# Shaping a minibinder for a Coriobacteriia DNA-binding protein

The target is a DNA-binding protein from Coriobacteriia, or possibly one domain of it.

Target sequence: MNLFTSDSYRLLCLLANLQTDTLDGKRVRESQQEIAELFHVSKGKLNPLMQSLVASGCIRKYRARSGYTVTDLGARVVEHIAQLEALAHASTESES

Starting binder: SDEERILKKIINAVSFFIELREMVPRAAKNKDASEEEIKELKKLRRFYVGIFIEVLRELLKKKKLSKKLEKIIKFLLKFLEKFDKEEEG

Here is the predicted structure of the unmutated complex.
Amino acid sequence: MNLFTSDSYRLLCLLANLQTDTLDGKRVRESQQEIAELFHVSKGKLNPLMQSLVASGCIRKYRARSGYTVTDLGARVVEHIAQLEALAHASTESES
Amino acid sequence: SDEERILKKIINAVSFFIELREMVPRAAKNKDASEEEIKELKKLRRFYVGIFIEVLRELLKKKKLSKKLEKIIKFLLKFLEKFDKEEEG
């Protein structure tokens, strides 16, 4: 099976992986420029993807310009899609 | 059993689909969501449904399933395909 992922979903997965624990909860500390470099796109291409994730409620930006967090919805999107992908691959891998 | 695990995962995926489906009218009613936010929620839902459809098709193609489970998956697949088609319009 070939699962297609949108660039927005791929970015959400990257952000979920980048999050680290802080005193105020989980935070993505990387700047938009650093995220663009990790995602291998220009900052101009990154911005609409980040806006899509914010608008859908998958990530939230702090009032100050520093930092993002993956919301409960965003985390659940990653989790549920991963479970669906694992279900498809389990049928070909002979794993329990 | 293996089919019980498959069915449980399908039920969890249906539960999440229902949650995503409910978010759109809830956001519209509460006046908290902009037009852009509602549009992006619909795109997220459609993305999830597309993946769900493809996974169900793979299960039917690759696994030897009981007739009972096969019927459940086929029914769910028809429902999701109809939903996805109506969202396209």

Nothing here is measured at the bench: every structure is computed, and every outcome is judged from the predicted interface.

## The aromatic center and its flanks

What does E19K+E40Y+F47Y+Y48W do to the starting binder? Predicted affinity falls sharply, and no reliable pose remains. Binder Glu19, on helix 1, originally forms a salt bridge with target Arg76, which lysine would likely repel. On helix 2, enlarging Phe47 and Tyr48 may also crowd target Ile81.

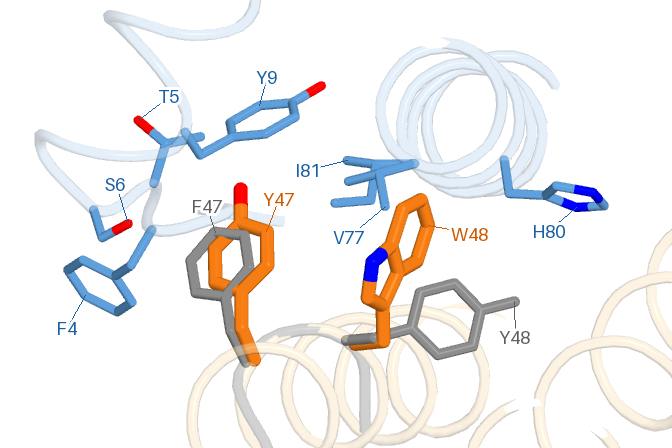
F47Y+Y48W overlaid on the earlier pose, with old side chains gray, new ones orange, and target residues including Tyr9 and Ile81 blue. In every panel, a dashed line is a polar contact in that particular model; the text counts only contacts that most of the models share.

How about F16M+E36R+L44M? Predicted affinity drops steeply. Binder Met16 keeps the phenylalanine's contacts with target Arg76 and His80 but loses Val77, while binder Met44 adds target Leu73 and Arg36 stays at the binder's margin. A flexible chain may fill the ring's place poorly.

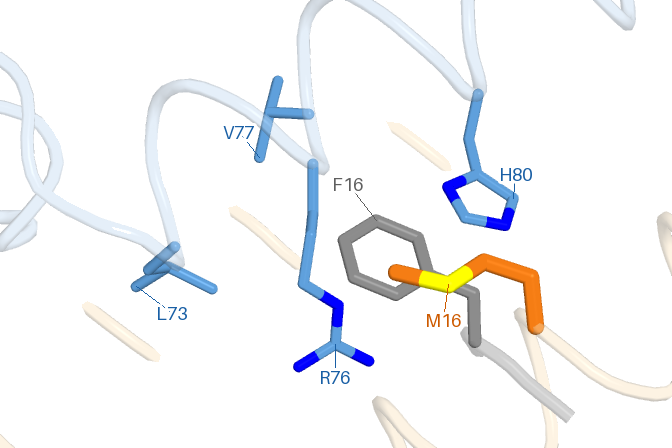
F16M beside target Arg76, Val77 and His80.

What follows from E37F+L41T+I51W+E54I, all on helix 2? Predicted affinity falls. Binder Thr41 only grazes target Ser56, where leucine packed, and Phe37 moves there from target Ala55. Binder Trp51 trades target Leu84 for Glu85, probably a poorer partner for a large ring.

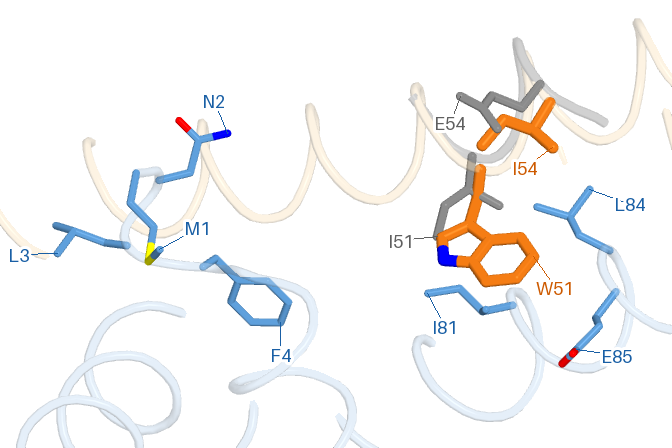
I51W+E54I with target Ile81, Leu84 and Glu85.

And A13M+F16L+L59I? The fall in predicted affinity is large, leaving the pose uncertain. All three stay hydrophobic, so shape is the suspect: methionine may not fit where binder Ala13 meets target Leu84, and leucine lacks the flat face of binder Phe16.

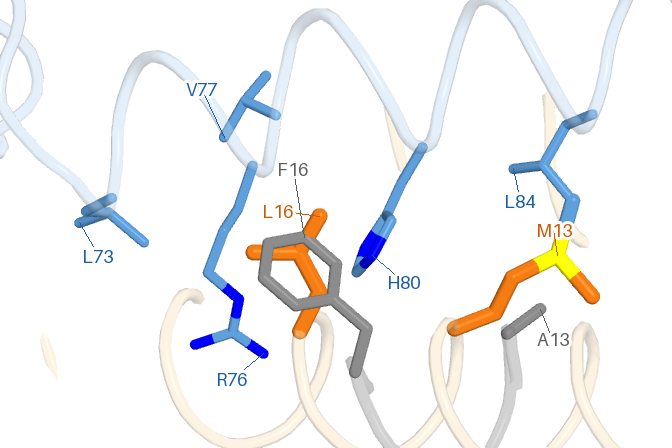
A13M+F16L with target Val77, His80 and Leu84.

How does E19M+Y48D+E54K+E58Y fare? Predicted affinity plunges, with no dependable docking. The salt bridge to target Arg76 loses its acid, and binder Asp48 would bury a charge where tyrosine covered target Ile81 and Leu84.

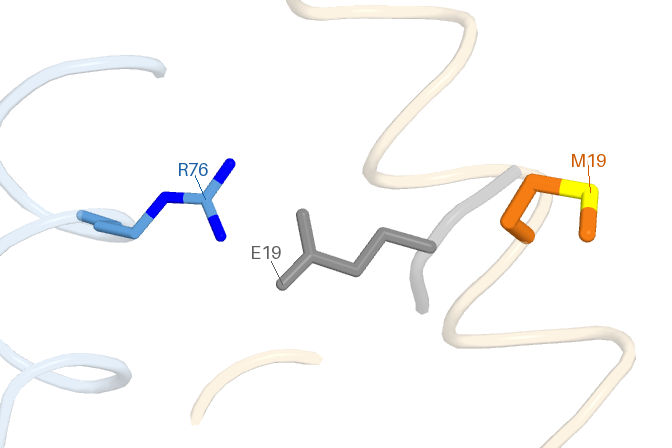
E19M overlaid on the earlier pose near target Arg76.

What happens with F16K+E40D+F52E? Predicted affinity falls a long way, and the binder's placement becomes unclear. Charges replace the binder rings resting on target Val77 and Leu84, nonpolar surfaces unlikely to repay a charged group for shedding water.

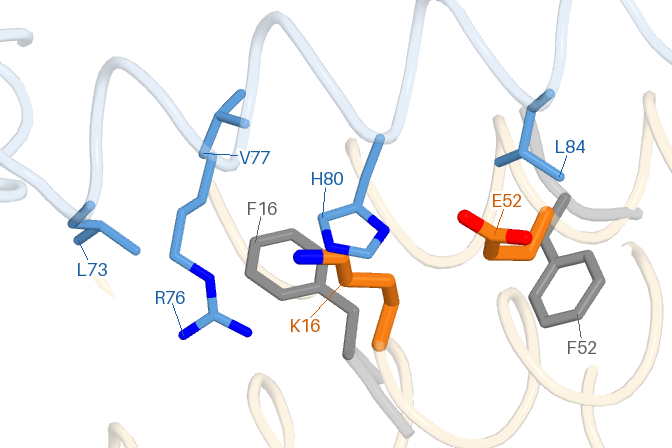
F16K+F52E on the earlier pose, with target Arg76, Val77 and Leu84.

## Along the face of helix 2

Does M23I+V55T+K62Y make a difference? Predicted affinity holds about level, so the start remains the working design. Binder Thr55, similar in shape to valine, keeps target Leu84, Leu87 and Ala88. Binder Ile23 draws back from target Leu73, while Tyr62 reaches target Thr92.

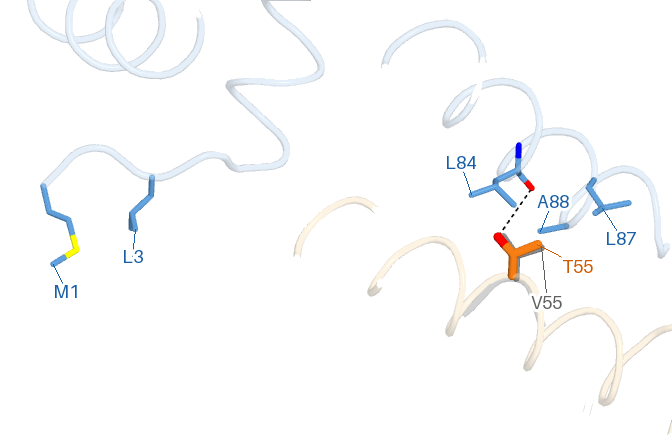
V55T against target Leu84, Leu87 and Ala88.

What of N12Y+E40M+Y48R? Predicted affinity falls heavily, and no trustworthy pose emerges. Methionine cannot replace the hydrogen bond from binder Glu40 to target Ser52, but the likelier problem is arginine's charge facing target Ile81 and Leu84.

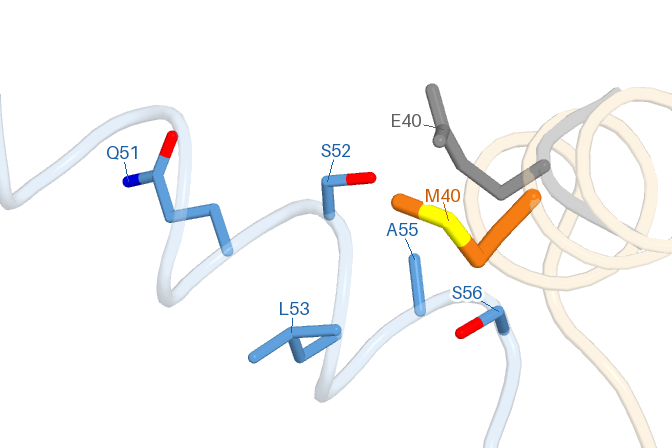
E40M on the earlier pose, near target Ser52, Ala55 and Ser56.

Where does A33V+E40A+V55T lead? Predicted affinity rises, and this becomes the working design. Binder Ala40 gives up target Ser52 but keeps Ala55 and Ser56, and binder Leu44 gains target Ser56 and Leu73. The binder's Thr55 hydrogen-bonds to the backbone of target Leu84, while Val33, in a loop, has no lasting contact. Since V55T also appeared in a neutral variant, a closer fit around the small alanine is a plausible, unproven explanation.

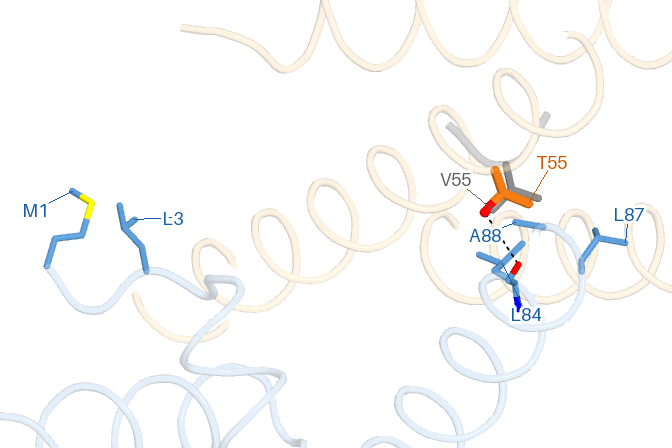
V55T with target Leu84, Leu87 and Ala88.

How does that design respond to Y48F+F52L+I72K? Predicted affinity barely moves, and the mutations are not kept. Binder Phe48 covers target His80, Ile81 and Leu84 as tyrosine did, suggesting the hydroxyl is dispensable. Binder Leu52 still meets target Leu84, and Lys72, on helix 3, stays off the interface.

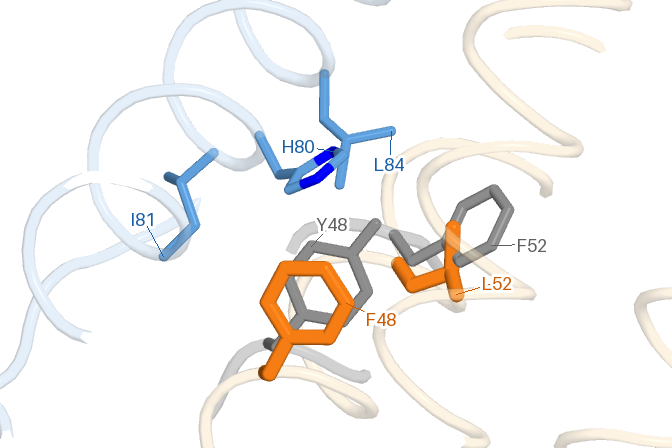
Y48F+F52L beside target His80, Ile81 and Leu84.

## Around target Phe4, Ser56 and Val77

What does L41V+L44R+L59Q bring? A steep fall in predicted affinity, with no settled pose. In the working design, binder Leu44 nestles among target Phe4, Ser56, Cys58, Leu73 and Val77, a mostly nonpolar pocket that seems ill suited to arginine.

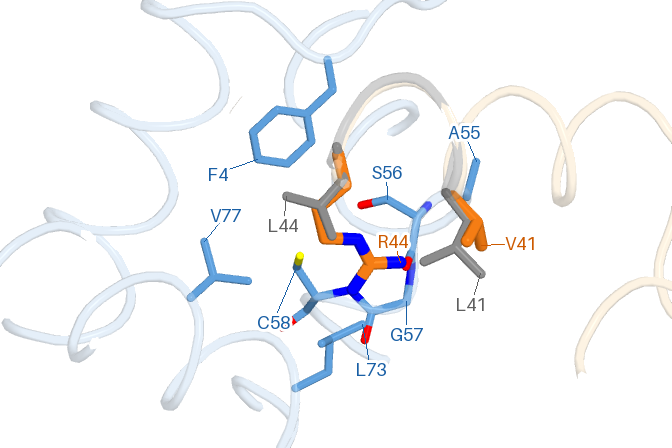
L41V+L44R on the earlier pose, with target Phe4, Ser56 and Val77.

And L44V+F52A+L59Q? Predicted affinity again falls far. Binder Val44 retains only target Phe4 from that pocket, and Ala52 scarcely reaches target Leu84. Binder Gln59 adds a hydrogen bond to the backbone of target Leu87, apparently too little to offset the lost packing.

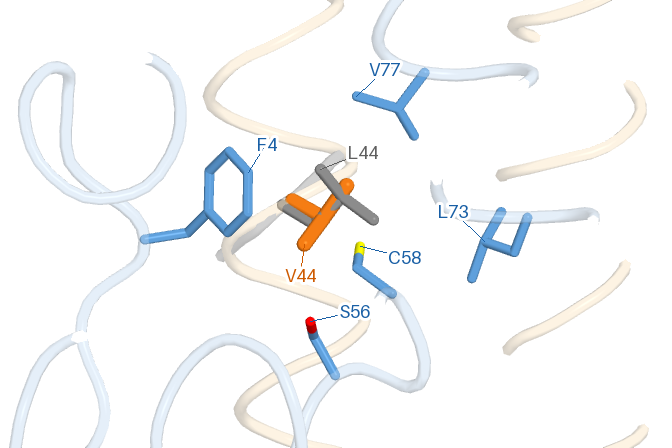
L44V with target Phe4, Cys58 and Val77.

What is the effect of F16M+E19D+K39V+L44K? Predicted affinity tumbles, and the complex cannot be placed reliably. Binder Lys44 would put a charge in leucine's pocket, while helix 1 loses its Phe16 ring and shortens the acid paired with target Arg76. Any of these could contribute.

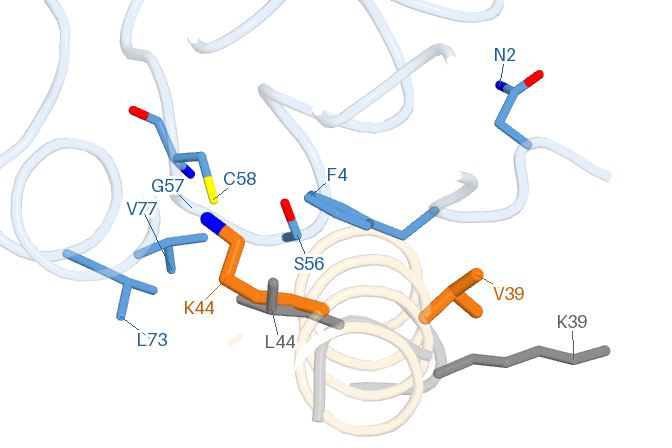
K39V+L44K on the earlier pose, near target Asn2, Phe4 and Val77.

How does E36Y+L41K+L59V turn out? Predicted affinity rises, and all three mutations carry forward. Where glutamate had no regular partner, binder Tyr36 lies against target Met1, Leu3 and Ala55. Binder Lys41 hydrogen-bonds to the backbone of target Ser56, which leucine only brushed, and Val59 keeps target Leu87. The new contacts probably secure this end of helix 2.

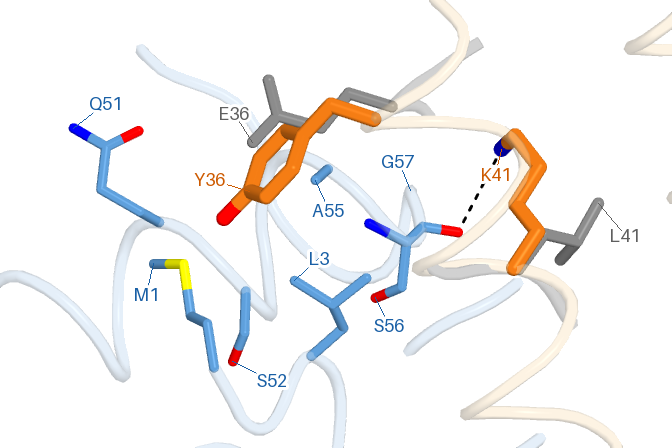
E36Y+L41K with target Met1, Leu3, Ala55 and Ser56.

What comes of I10Y+Y36F+L44I? Predicted affinity drops sharply, and the pose shifts. Binder Phe36 loses tyrosine's contacts, and Ile44 holds only target Ser56, although Tyr10 gains packing against target Leu87. The missing hydroxyl or isoleucine's different branching may matter, but the shift blurs cause and effect.

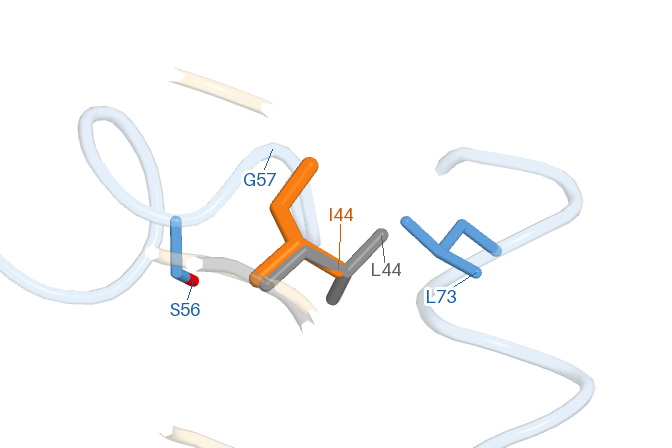
L44I with the old binder overlaid on the new pose, near target Ser56, Gly57 and Leu73.

How about F16Y+E19K+L44F+K63E? Predicted affinity falls greatly, with no convincing pose. Binder Phe44 may be too bulky for leucine's pocket, and Lys19 again sets a positive charge opposite target Arg76.

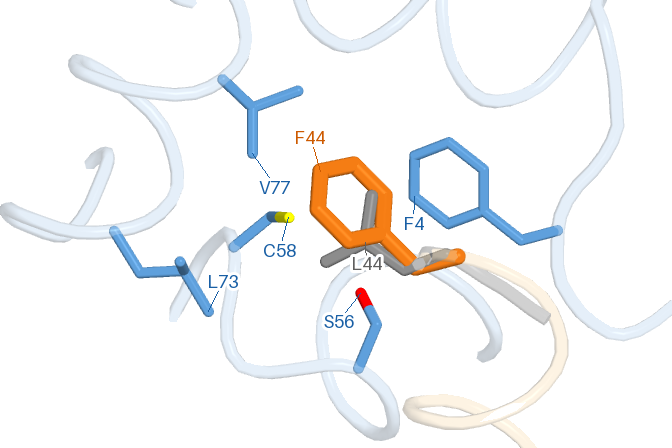
L44F on the earlier pose, among target Phe4, Cys58 and Val77.

## The edges of the interface

What does K39E+K43S+I51K+E58L do? Predicted affinity rises, making this the working design. Binder Ser43 keeps lysine's packing and adds a hydrogen bond to the backbone of target Leu3. Binder Lys51 exchanges contacts with target Ile81 and Leu84 for a salt bridge to Glu85. The binder's Glu39 and Leu58 stay on target Leu3 and Ala88, respectively. The new polar links may explain the gain, though neither is tested alone.

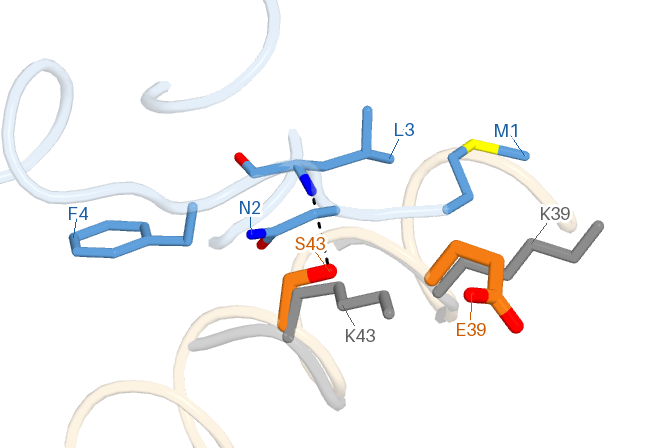
K39E+K43S beside target Met1, Asn2, Leu3 and Phe4.

Does D2R+R45A+L65I change anything? Predicted affinity stays about the same, so the working design stands. Binder Arg2 removes a like-charge pairing with target Glu95, while the other two mutated positions remain off the interface. Binder Lys51 loses its salt bridge, perhaps cancelling any benefit.

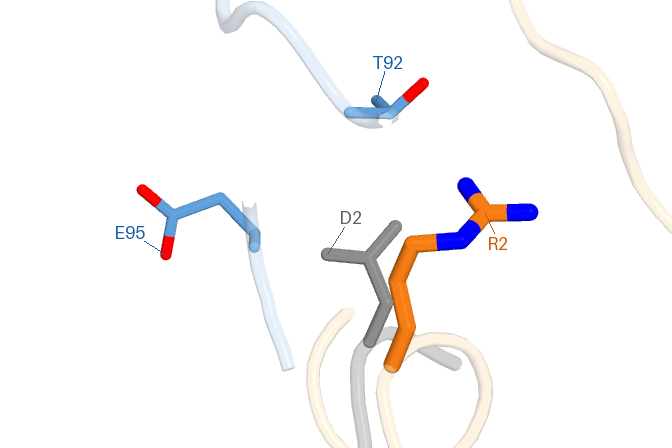
D2R near target Thr92 and Glu95.

## The interface as a whole

The best design carries A33V+E36Y+K39E+E40A+L41K+K43S+I51K+V55T+E58L+L59V. Its interface is confidently modelled, and its predicted affinity is far above the start's.

Final binder: SDEERILKKIINAVSFFIELREMVPRAAKNKDVSEYEIEAKKSLRRFYVGKFIETLRLVLKKKKLSKKLEKIIKFLLKFLEKFDKEEEG

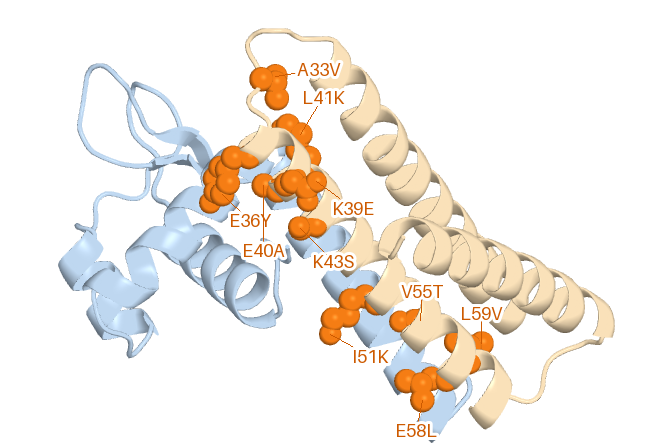
The final complex, with the target pale blue, the binder pale orange, and side chains that differ from the start as orange spheres.

The predictions favor a closely fitted hydrophobic center: binder Phe16 against target Val77 and His80, Leu44 in the pocket by target Phe4 and Cys58, Phe47 by target Tyr9, and tyrosine or phenylalanine at 48 over target Ile81 and Leu84. Binder position 52 accepts phenylalanine or leucine, and Glu19 complements target Arg76.

Around that center, they favor a binder with tyrosine at 36, a small residue at 40, lysine at 51 facing target Glu85, and hydrogen-bond donors at 41, 43 and 55 that reach the target's backbone.

They disfavor charges at binder positions 16, 44, 48 and 52, and every variant replacing Phe16, Glu19 or Leu44 loses much predicted affinity, even with similar side chains. Because mutations always come in groups, these preferences are inferences, but together they suggest preserving the center and adding contacts at its rim.